# Side-chain replacements in a nanobody against an EthD family reductase

The binder covers a patch where a helical stretch of the target meets its strands and a short connecting loop. The target is an EthD family reductase from a Chloroflexota bacterium, and the binder is a 112-residue nanobody. All structures and binding outcomes here are computational estimates, and none has been measured.

Target sequence: MVKLIVLLRTGARPPQYEEGYNHFLMLLEKLPGIRKKAVNSVYSGPGGLMPYRTVIEVYFDDRAALEAALTSEAGVEAGNALFNFAGPDAITLFADVMEEAFDGPDAAAPLD

Starting nanobody: EVQLVESGGGLVQAGGSLRLSCVASGITLSGRQLAWYRQPPGNERDWVATITEFMPFYADSVKGRFTVSRDNAKNTLYLQMNSLEPEDTATYYCWDNANRIWGQGTLVTVSS

Here is the predicted structure of the unmutated complex.
């Protein structure tokens, strides 16, 4: 599993920003091979500092799937939209994902 | 110290071509998210093109006419500008997103 990470910095937001942002989110859903999209709205940071207000994560099966999505027509359209509305405030990162799922402790287990 | 130095600007007739260069020192450009922006006289800085690890992205106004590229051996970002129009007149800046630094700019003037 790999992911594209989009960091959007806290900054000035011209009137068109929200329209561009919402359009970008819509375009991400059209990416071929997408498995999951998570939109993280940052609500707190150390000392009240939040250099990034939004973190978007987009998951793919492997690096080849991510590259195919980014180079597709849908991927080019999404990237153009991203850099157009966010300008220098958009950072893209690519990561290998290792996930471990933790079920809660078996709290229903008898204490006998 | 990280520095970006643009060059290649000048006066050119409409329909002409120029190639801008951005030479980096203190960083290696390979794999970085790098961009060109431009500031027309009396206006705000506009996004022109971004190059990521995988591929370039372009503003609608320059698509098909401009090409961003990177030469890792020369640690240089390029902007090839073809079919120049008077509306392309601006100071052009390169941008390194990771360090959030601008170059000094290079002036491009396109005469009719």
């Amino acid at each position: 599993m790999v992911k594209l990470i989009v960091l959007l910095r806290t900054g000035a937001r011209p009137p068109q920003y929200e329209e561009g942002y919402n359009h970008f989110l819509m375009l991400l859903e059209k990416l071929p091979g997408i498995r999951k999209k998570a939109v993280n709205s940052v609500y707190s940071g150390p000392g009240g500092l939040m250099p990034y207000r939004t973190v978007i994560e987009v998951y793919f099966d492997d690096r080849a799937a991510l590259e195919a999505a980014l180079t597709s027509e849908a991927g080019v359209e999404a990237g153009n939209a991203l850099f157009n509305f966010a300008g220098p405030d958009a950072i893209t990162l690519f990561a290998d994902v290792m996930e471990e799922a933790f079920d809660g402790p078996d709290a229903a287990a008898p204490l006998d | 110290e990280v520095q970006l130095v643009e060059s290649g600007g000048g006066l050119v007739q409409a329909g002409g071509s120029l190639r801008l260069s951005c030479v980096a020192s203190g960083i290696t450009l390979s794999g970085r998210q790098l961009a060109w922006y431009r500031q027309p006289p009396g206006n705000e800085r506009d996004w022109v093109a971004t190059i990521t690890e995988f591929m370039p992205f372009y503003a609608d106004s320059v698509k098909g006419r401009f090409t961003v590229s990177r030469d890792n051996a020369k640690n240089t970002l390029y902007l090839q500008m073809n079919s120049l129009e008077p509306e392309d007149t601006a100071t052009y800046y390169c941008w390194d997103n990771a360090n959030r630094i601008w170059g000094q700019g290079t002036l491009v003037t396109v005469s009719s």

Numbering runs sequentially along each chain and follows no antibody scheme.

In the starting model, the binder's CDR2 lies along the helical stretch, from target Glu67 to Phe83, with framework Trp47 alongside. Binder Gln33 in CDR1 hydrogen-bonds to target Ala90 and Thr92. Binder Tyr37, Trp95 and Trp102 gather around target Pro88 in the loop, and binder Arg100 forms a salt bridge with target Asp89.

Each round modifies the working design, meaning the best one so far, and is compared with it.

## Round 1: Tyr58→Asn

Binder Tyr58, in CDR2, hydrogen-bonds through its backbone to target Asn80. Should the binder carry Asn here, its predicted affinity will hold steady. Asn58 makes the same bond, which probably explains the tolerance, since a backbone contact needs no particular side chain. The working design keeps Tyr.

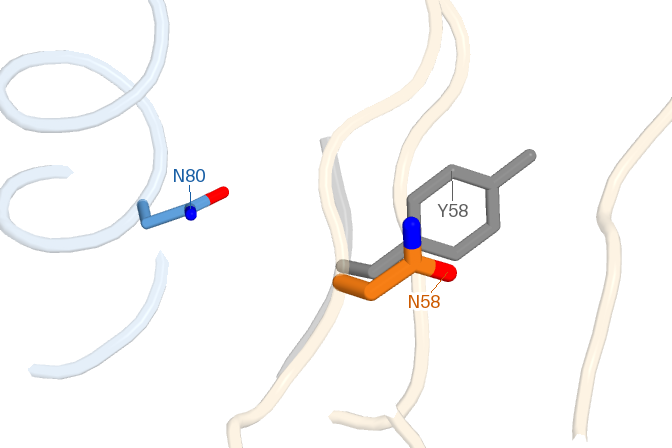
Tyr58→Asn beside target Asn80, with the old side chain in gray, the new one in orange and target residues in blue. Dashes in these pictures mark polar contacts in a single prediction; the text goes by what most predictions agree on, which may be fewer bonds.

## Round 2: Gln33→Tyr + Phe57→Ile

Binder Gln33 rests on target Phe83 and hydrogen-bonds to the backbones of Ala90 and Thr92 and to the Thr92 side chain. Binder Phe57, in CDR2, lies across target Val76, Gly79, Asn80 and Phe83.

Computationally, this variant binds far less favorably than the working design and is dropped. The model cannot place it reliably, so there are no new contacts to read. Losing the amide's hydrogen bonds or the ring's broad face could each be costly, but this round cannot separate them.

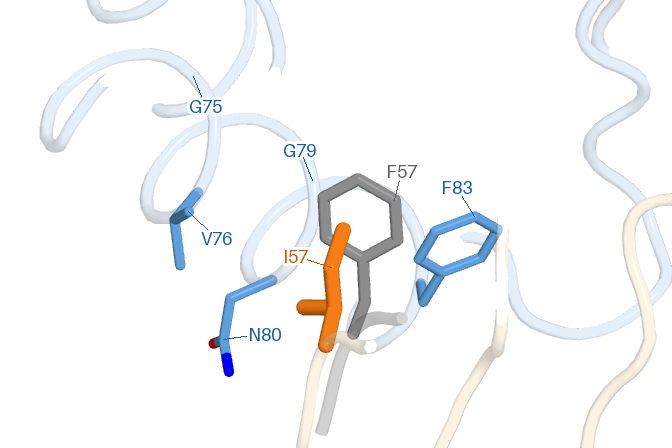
Phe57→Ile with target Val76, Gly79, Asn80 and Phe83.

## Round 3: Phe54→Ala + Tyr58→Leu

Binder Phe54, in CDR2, packs against target Glu67, Leu70 and Phe94, while Tyr58 has its backbone bond to Asn80. The paired replacement reduces predicted affinity and is not kept.

Leu58 preserves the backbone bond, but Ala54 only grazes Leu70. The lost packing at 54 is the likelier cause, although neither change is tested alone.

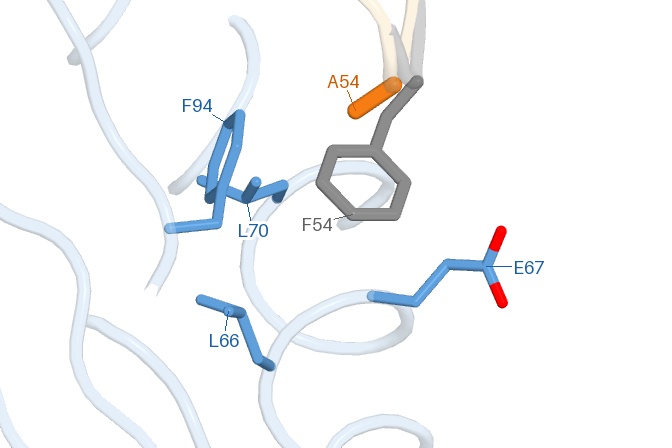
Phe54→Ala with target Glu67, Leu70 and Phe94.

## Round 4: Phe54→Tyr

Here the ring that meets target Glu67, Leu70 and Phe94 gains a hydroxyl. With Tyr at 54, affinity is expected to stay about the same. Tyr54 touches the same residues, and the hydroxyl appears to add nothing useful. Phe stays.

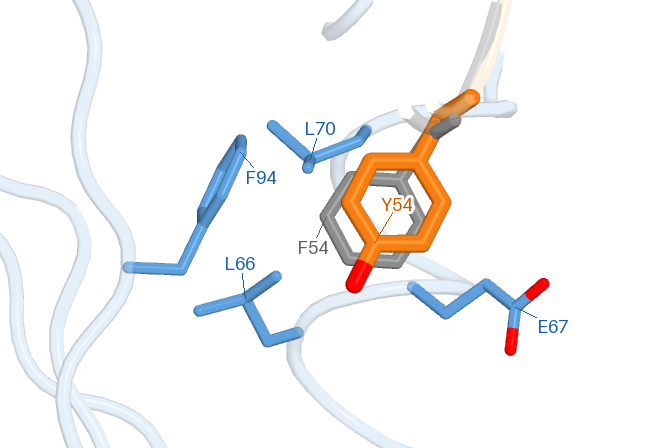
Phe54→Tyr with target Glu67, Leu70 and Phe94.

## Round 5: Phe54→Arg

The same ring, lying against target Glu67, Leu70 and Phe94, is exchanged for a long, positively charged side chain. In the model, this binder performs comparably to the working design, which stays unchanged.

Arg54 gives up Leu70, still packs against Glu67 and Phe94, and forms a salt bridge with Glu67. The charge pairing plausibly makes up for the lost packing, so this position does not seem to require a ring.

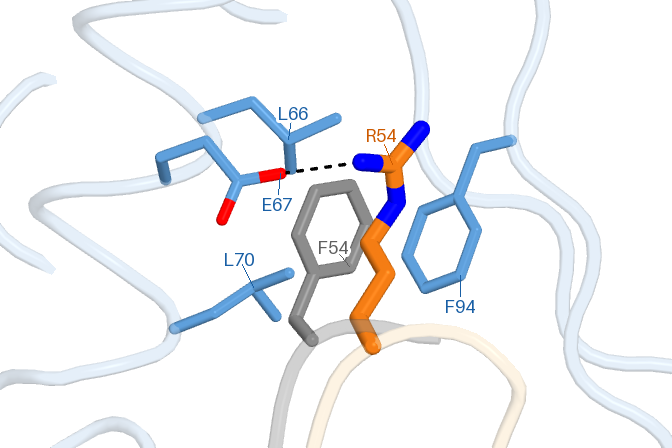
Phe54→Arg with target Glu67, Leu70 and Phe94.

## Round 6: Asn97→Ala

Binder Asn97, in CDR3, hydrogen-bonds to the backbone of target Ala90. The Ala replacement enhances predicted affinity and joins the working design.

Ala97 loses that bond and only brushes target Ile91, so the contacts do not explain the gain. One possibility is that burying the polar amide costs more than its hydrogen bond returns.

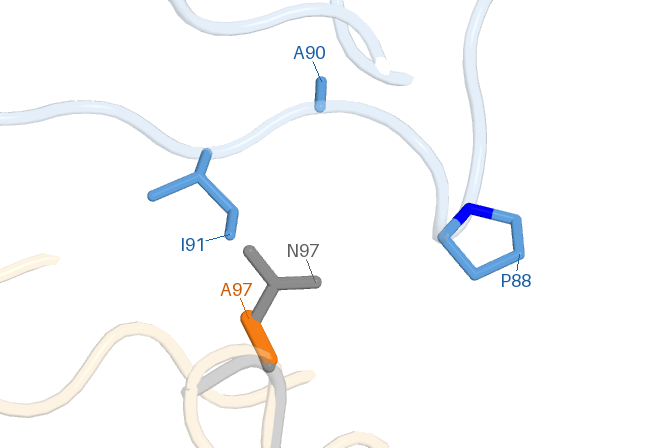
Asn97→Ala with target Pro88, Ala90 and Ile91.

## Round 7: Met55→His + Trp95→Met

In the current model, binder Met55 in CDR2 touches target Thr71, and Trp95 in CDR3 sits against Pro88. Should the binder carry both replacements, its computed affinity will fall, so neither is kept.

His55 reaches Thr71 and Val76, and Met95 still meets Pro88. Elsewhere, binder Ala97 gains a backbone hydrogen bond to target Arg9, while binder Arg100 loses its bond to the Pro88 backbone. Proline stacks well on aromatic rings, so Met may be a poorer partner than Trp, but the more polar His55 could also be responsible.

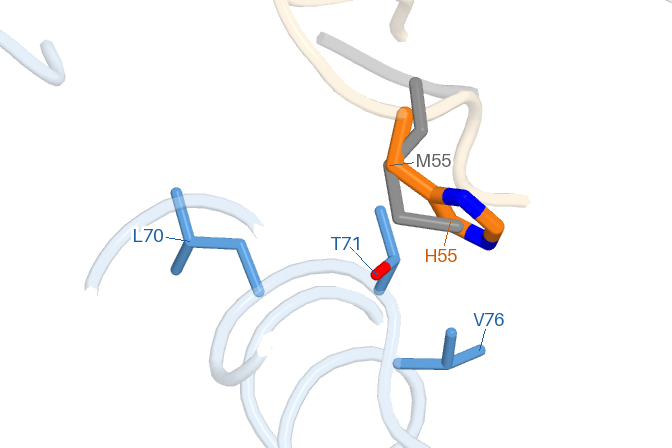
Met55→His with target Leu70, Thr71 and Val76.

## Round 8: Phe57→Asp

Binder Phe57 covers target Val76, Gly79, Asn80 and Phe83. With Asp in its place, modelled binding is far less favorable than the working design's, and Phe stays.

No dependable pose emerges. Because glycine has no side chain, Gly79 leaves a flat spot on the helix that suits a ring. A short carboxylate would probably leave that spot uncovered and bring a charge into largely nonpolar surroundings.

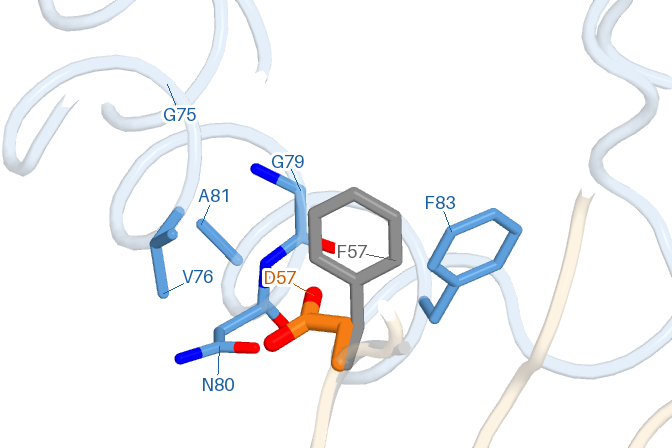
Phe57→Asp, laid onto the earlier design's pose, with target Val76, Gly79, Asn80 and Phe83.

## Round 9: Thr52→Val

Binder Thr52, in CDR2, leans on target Phe83, and Val swaps its hydroxyl for a methyl group. The replacement raises predicted affinity and is carried forward.

Val52 contacts both Phe83 and Phe94, and a fully nonpolar side chain likely suits these rings better. Its neighbors adjust too: binder Glu53 and Met55 now reach Phe94, while Phe54 comes away from it.

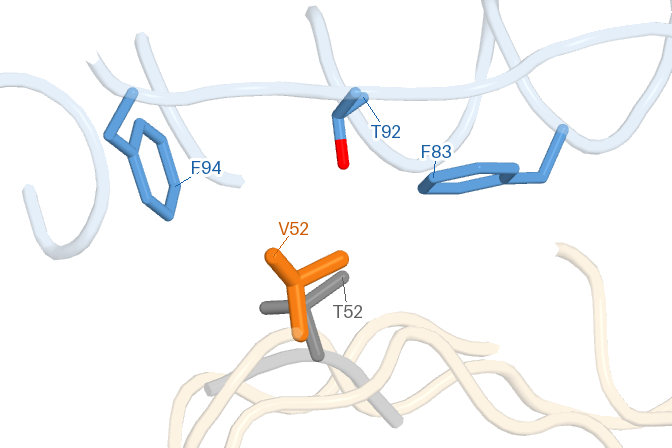
Thr52→Val with target Phe83, Thr92 and Phe94.

## Round 10: Phe54→Lys + Met55→Phe

Binder Phe54 now has no consistent contact with the target, while Met55 packs against Leu70, Thr71 and Phe94. With both replacements, affinity is predicted to rise, and the pair enters the working design.

Lys54 lies against target Glu67 and forms a salt bridge with it. Phe55 retains the methionine's partners and adds Glu67. The pair seems to divide the job, with a charge for the acid and a ring for the nonpolar surface, but their separate contributions are unknown.

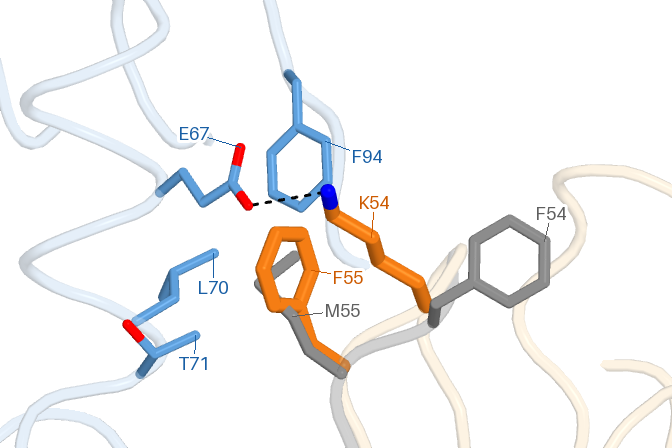
Phe54→Lys + Met55→Phe with target Glu67, Leu70, Thr71 and Phe94.

## Round 11: Val52→Leu

Binder Val52 touches target Phe83 and Phe94. Computationally, the Leu variant binds about as well as the working design, so Val remains.

Leu52 holds on to Phe83 but trades Phe94 for Thr92, and binder Gln33 loses its bond to the Thr92 side chain. The site apparently accepts either aliphatic residue, with no net reward for extra bulk.

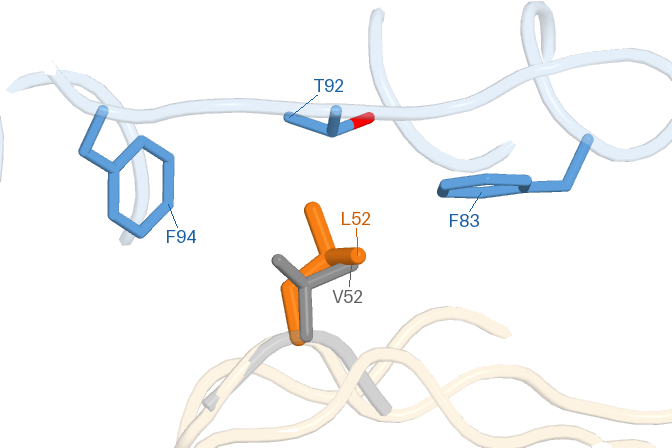
Val52→Leu with target Phe83, Thr92 and Phe94.

## Round 12: Phe57→Tyr

Binder Phe57 still spans target Val76, Gly79, Asn80 and Phe83. The Tyr replacement is neutral for predicted affinity and is not adopted. Tyr57 covers the same residues. Set beside the Asp result, this suggests that the ring matters and that a polar tip is acceptable.

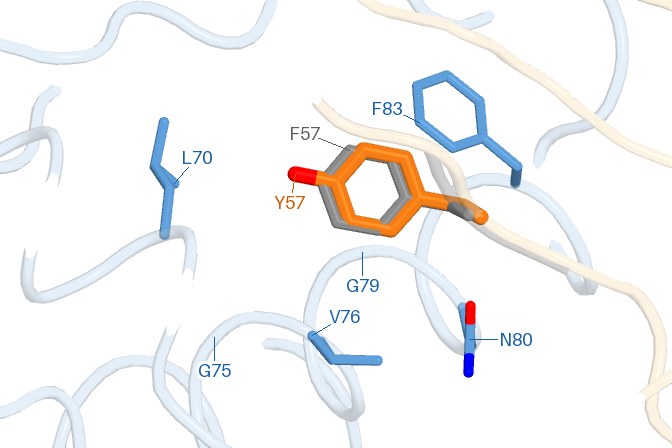
Phe57→Tyr with target Val76, Gly79, Asn80 and Phe83.

## Round 13: Tyr58→Asn

This replacement returns with CDR2 remodelled and binder Tyr58 still bonded through its backbone to target Asn80. Should the binder carry Asn58, its modelled affinity will again hold steady. The bond persists, supporting the idea that the side chain contributes little. Tyr is retained.

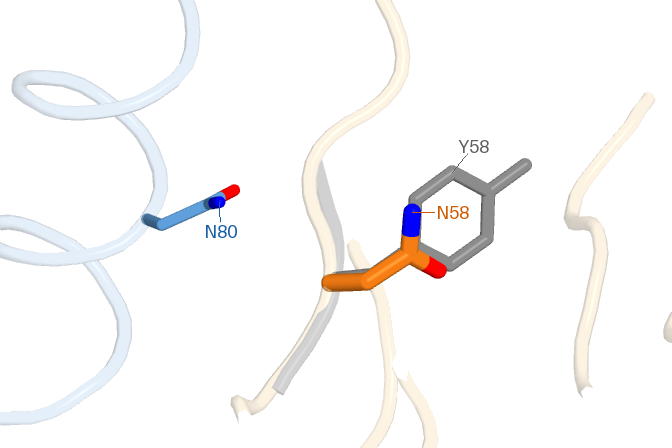
Tyr58→Asn beside target Asn80.

## Round 14: Glu53→Asp + Phe57→Ile

Binder Glu53, in CDR2, rests against target Phe94, and Phe57 lies over Val76, Gly79, Asn80 and Phe83. In the model, this variant compares unfavorably with the working design and is set aside.

The shorter Asp53 hardly reaches Phe94, and Ile57 loses Val76. Binder Lys54 also stops packing against Glu67, although binder Asp60 gains a hydrogen bond to Asn80. Thinner packing is a reasonable explanation, but the loss cannot be assigned to either replacement.

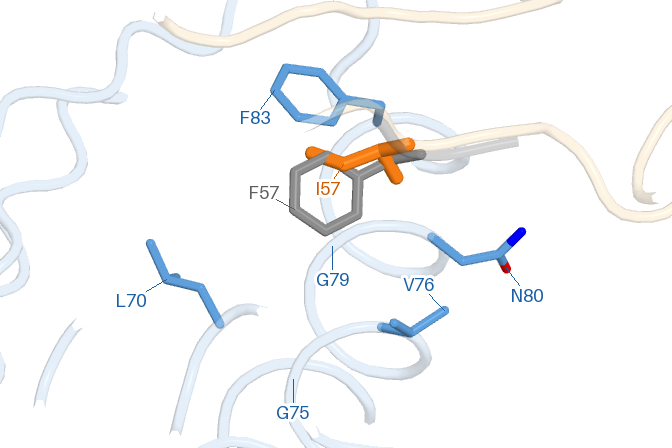
Phe57→Ile with target Val76, Gly79, Asn80 and Phe83.

## Round 15: Ala98→Val

Binder Ala98, in CDR3, makes only glancing contact with target Ile91. The Val replacement leaves predicted affinity essentially unchanged, and Ala stays. Val98 is just as marginal, so the position probably lies too near the rim for a little added bulk to matter.

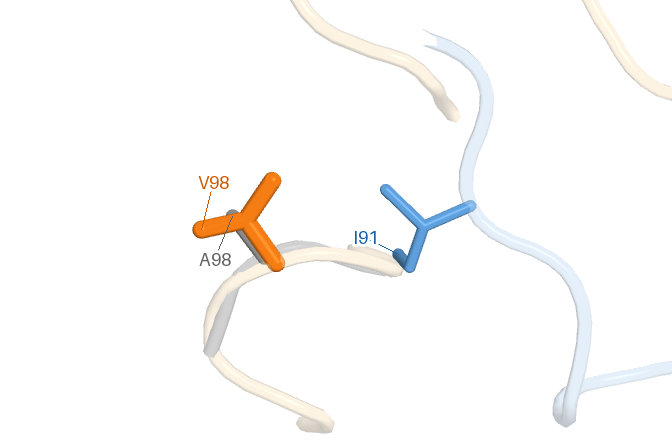
Ala98→Val beside target Ile91.

## Round 16: Glu53→Lys + Phe55→Tyr

Binder Glu53 touches target Phe94, and Phe55 packs against Glu67, Leu70, Thr71 and Phe94. With both replacements, affinity is expected to stay level, and the working design stands.

Lys53 still meets Phe94, while Tyr55 keeps its helical contacts but loses Phe94. Tolerance of the reversed charge hints that length matters more than charge at 53, though the two changes could offset each other.

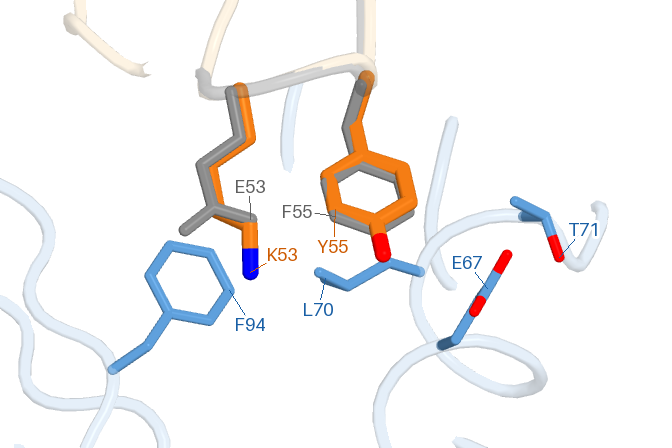
Glu53→Lys + Phe55→Tyr with target Glu67, Leu70, Thr71 and Phe94.

## The resulting design

The best design is the one reached in round 10, carrying Thr52→Val + Phe54→Lys + Met55→Phe + Asn97→Ala. Its predicted binding is far better than the starting nanobody's, and its interface is modelled with confidence.

Final sequence: EVQLVESGGGLVQAGGSLRLSCVASGITLSGRQLAWYRQPPGNERDWVATIVEKFPFYADSVKGRFTVSRDNAKNTLYLQMNSLEPEDTATYYCWDAANRIWGQGTLVTVSS

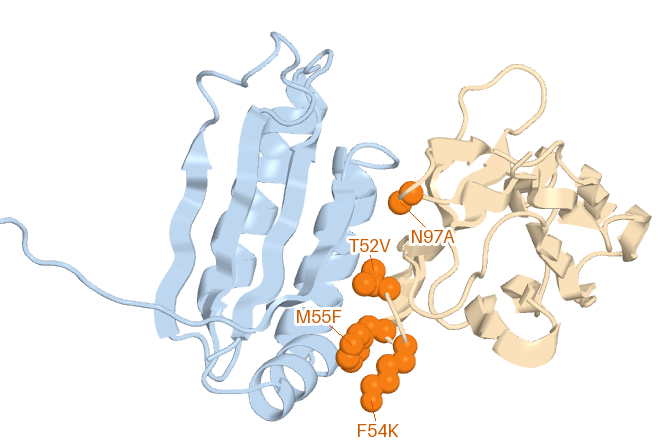
The whole final complex, with the target in pale blue, the binder in pale orange and the side chains that differ from the start as orange spheres.

## What this target wants from a binder

The predictions favor nonpolar coverage of the helical stretch and target Phe94, mostly from CDR2. Binder position 57 does best with Phe or Tyr over target Gly79 and Phe83. Position 52 prefers Val to Thr, and Leu also serves. A positive side chain at 54 facing target Glu67 works well in combination with a ring at 55 against Leu70 and Thr71.

The best model also keeps binder Trp47 and Thr50 on target Phe83, Gln33 bonded to Ala90 and Thr92, Tyr37 and Trp95 on Pro88, and Arg100 paired with Asp89. None of these is varied alone, so their importance is inferred mainly from the structure. Position 97 favors Ala over Asn, while 58 and 98 offer some freedom.

The clearest thing to avoid is Asp at 57. Ile57, Tyr33, Ala54, Asp53, His55 and Met95 deserve caution too, though each appears only within a pair predicted to weaken binding.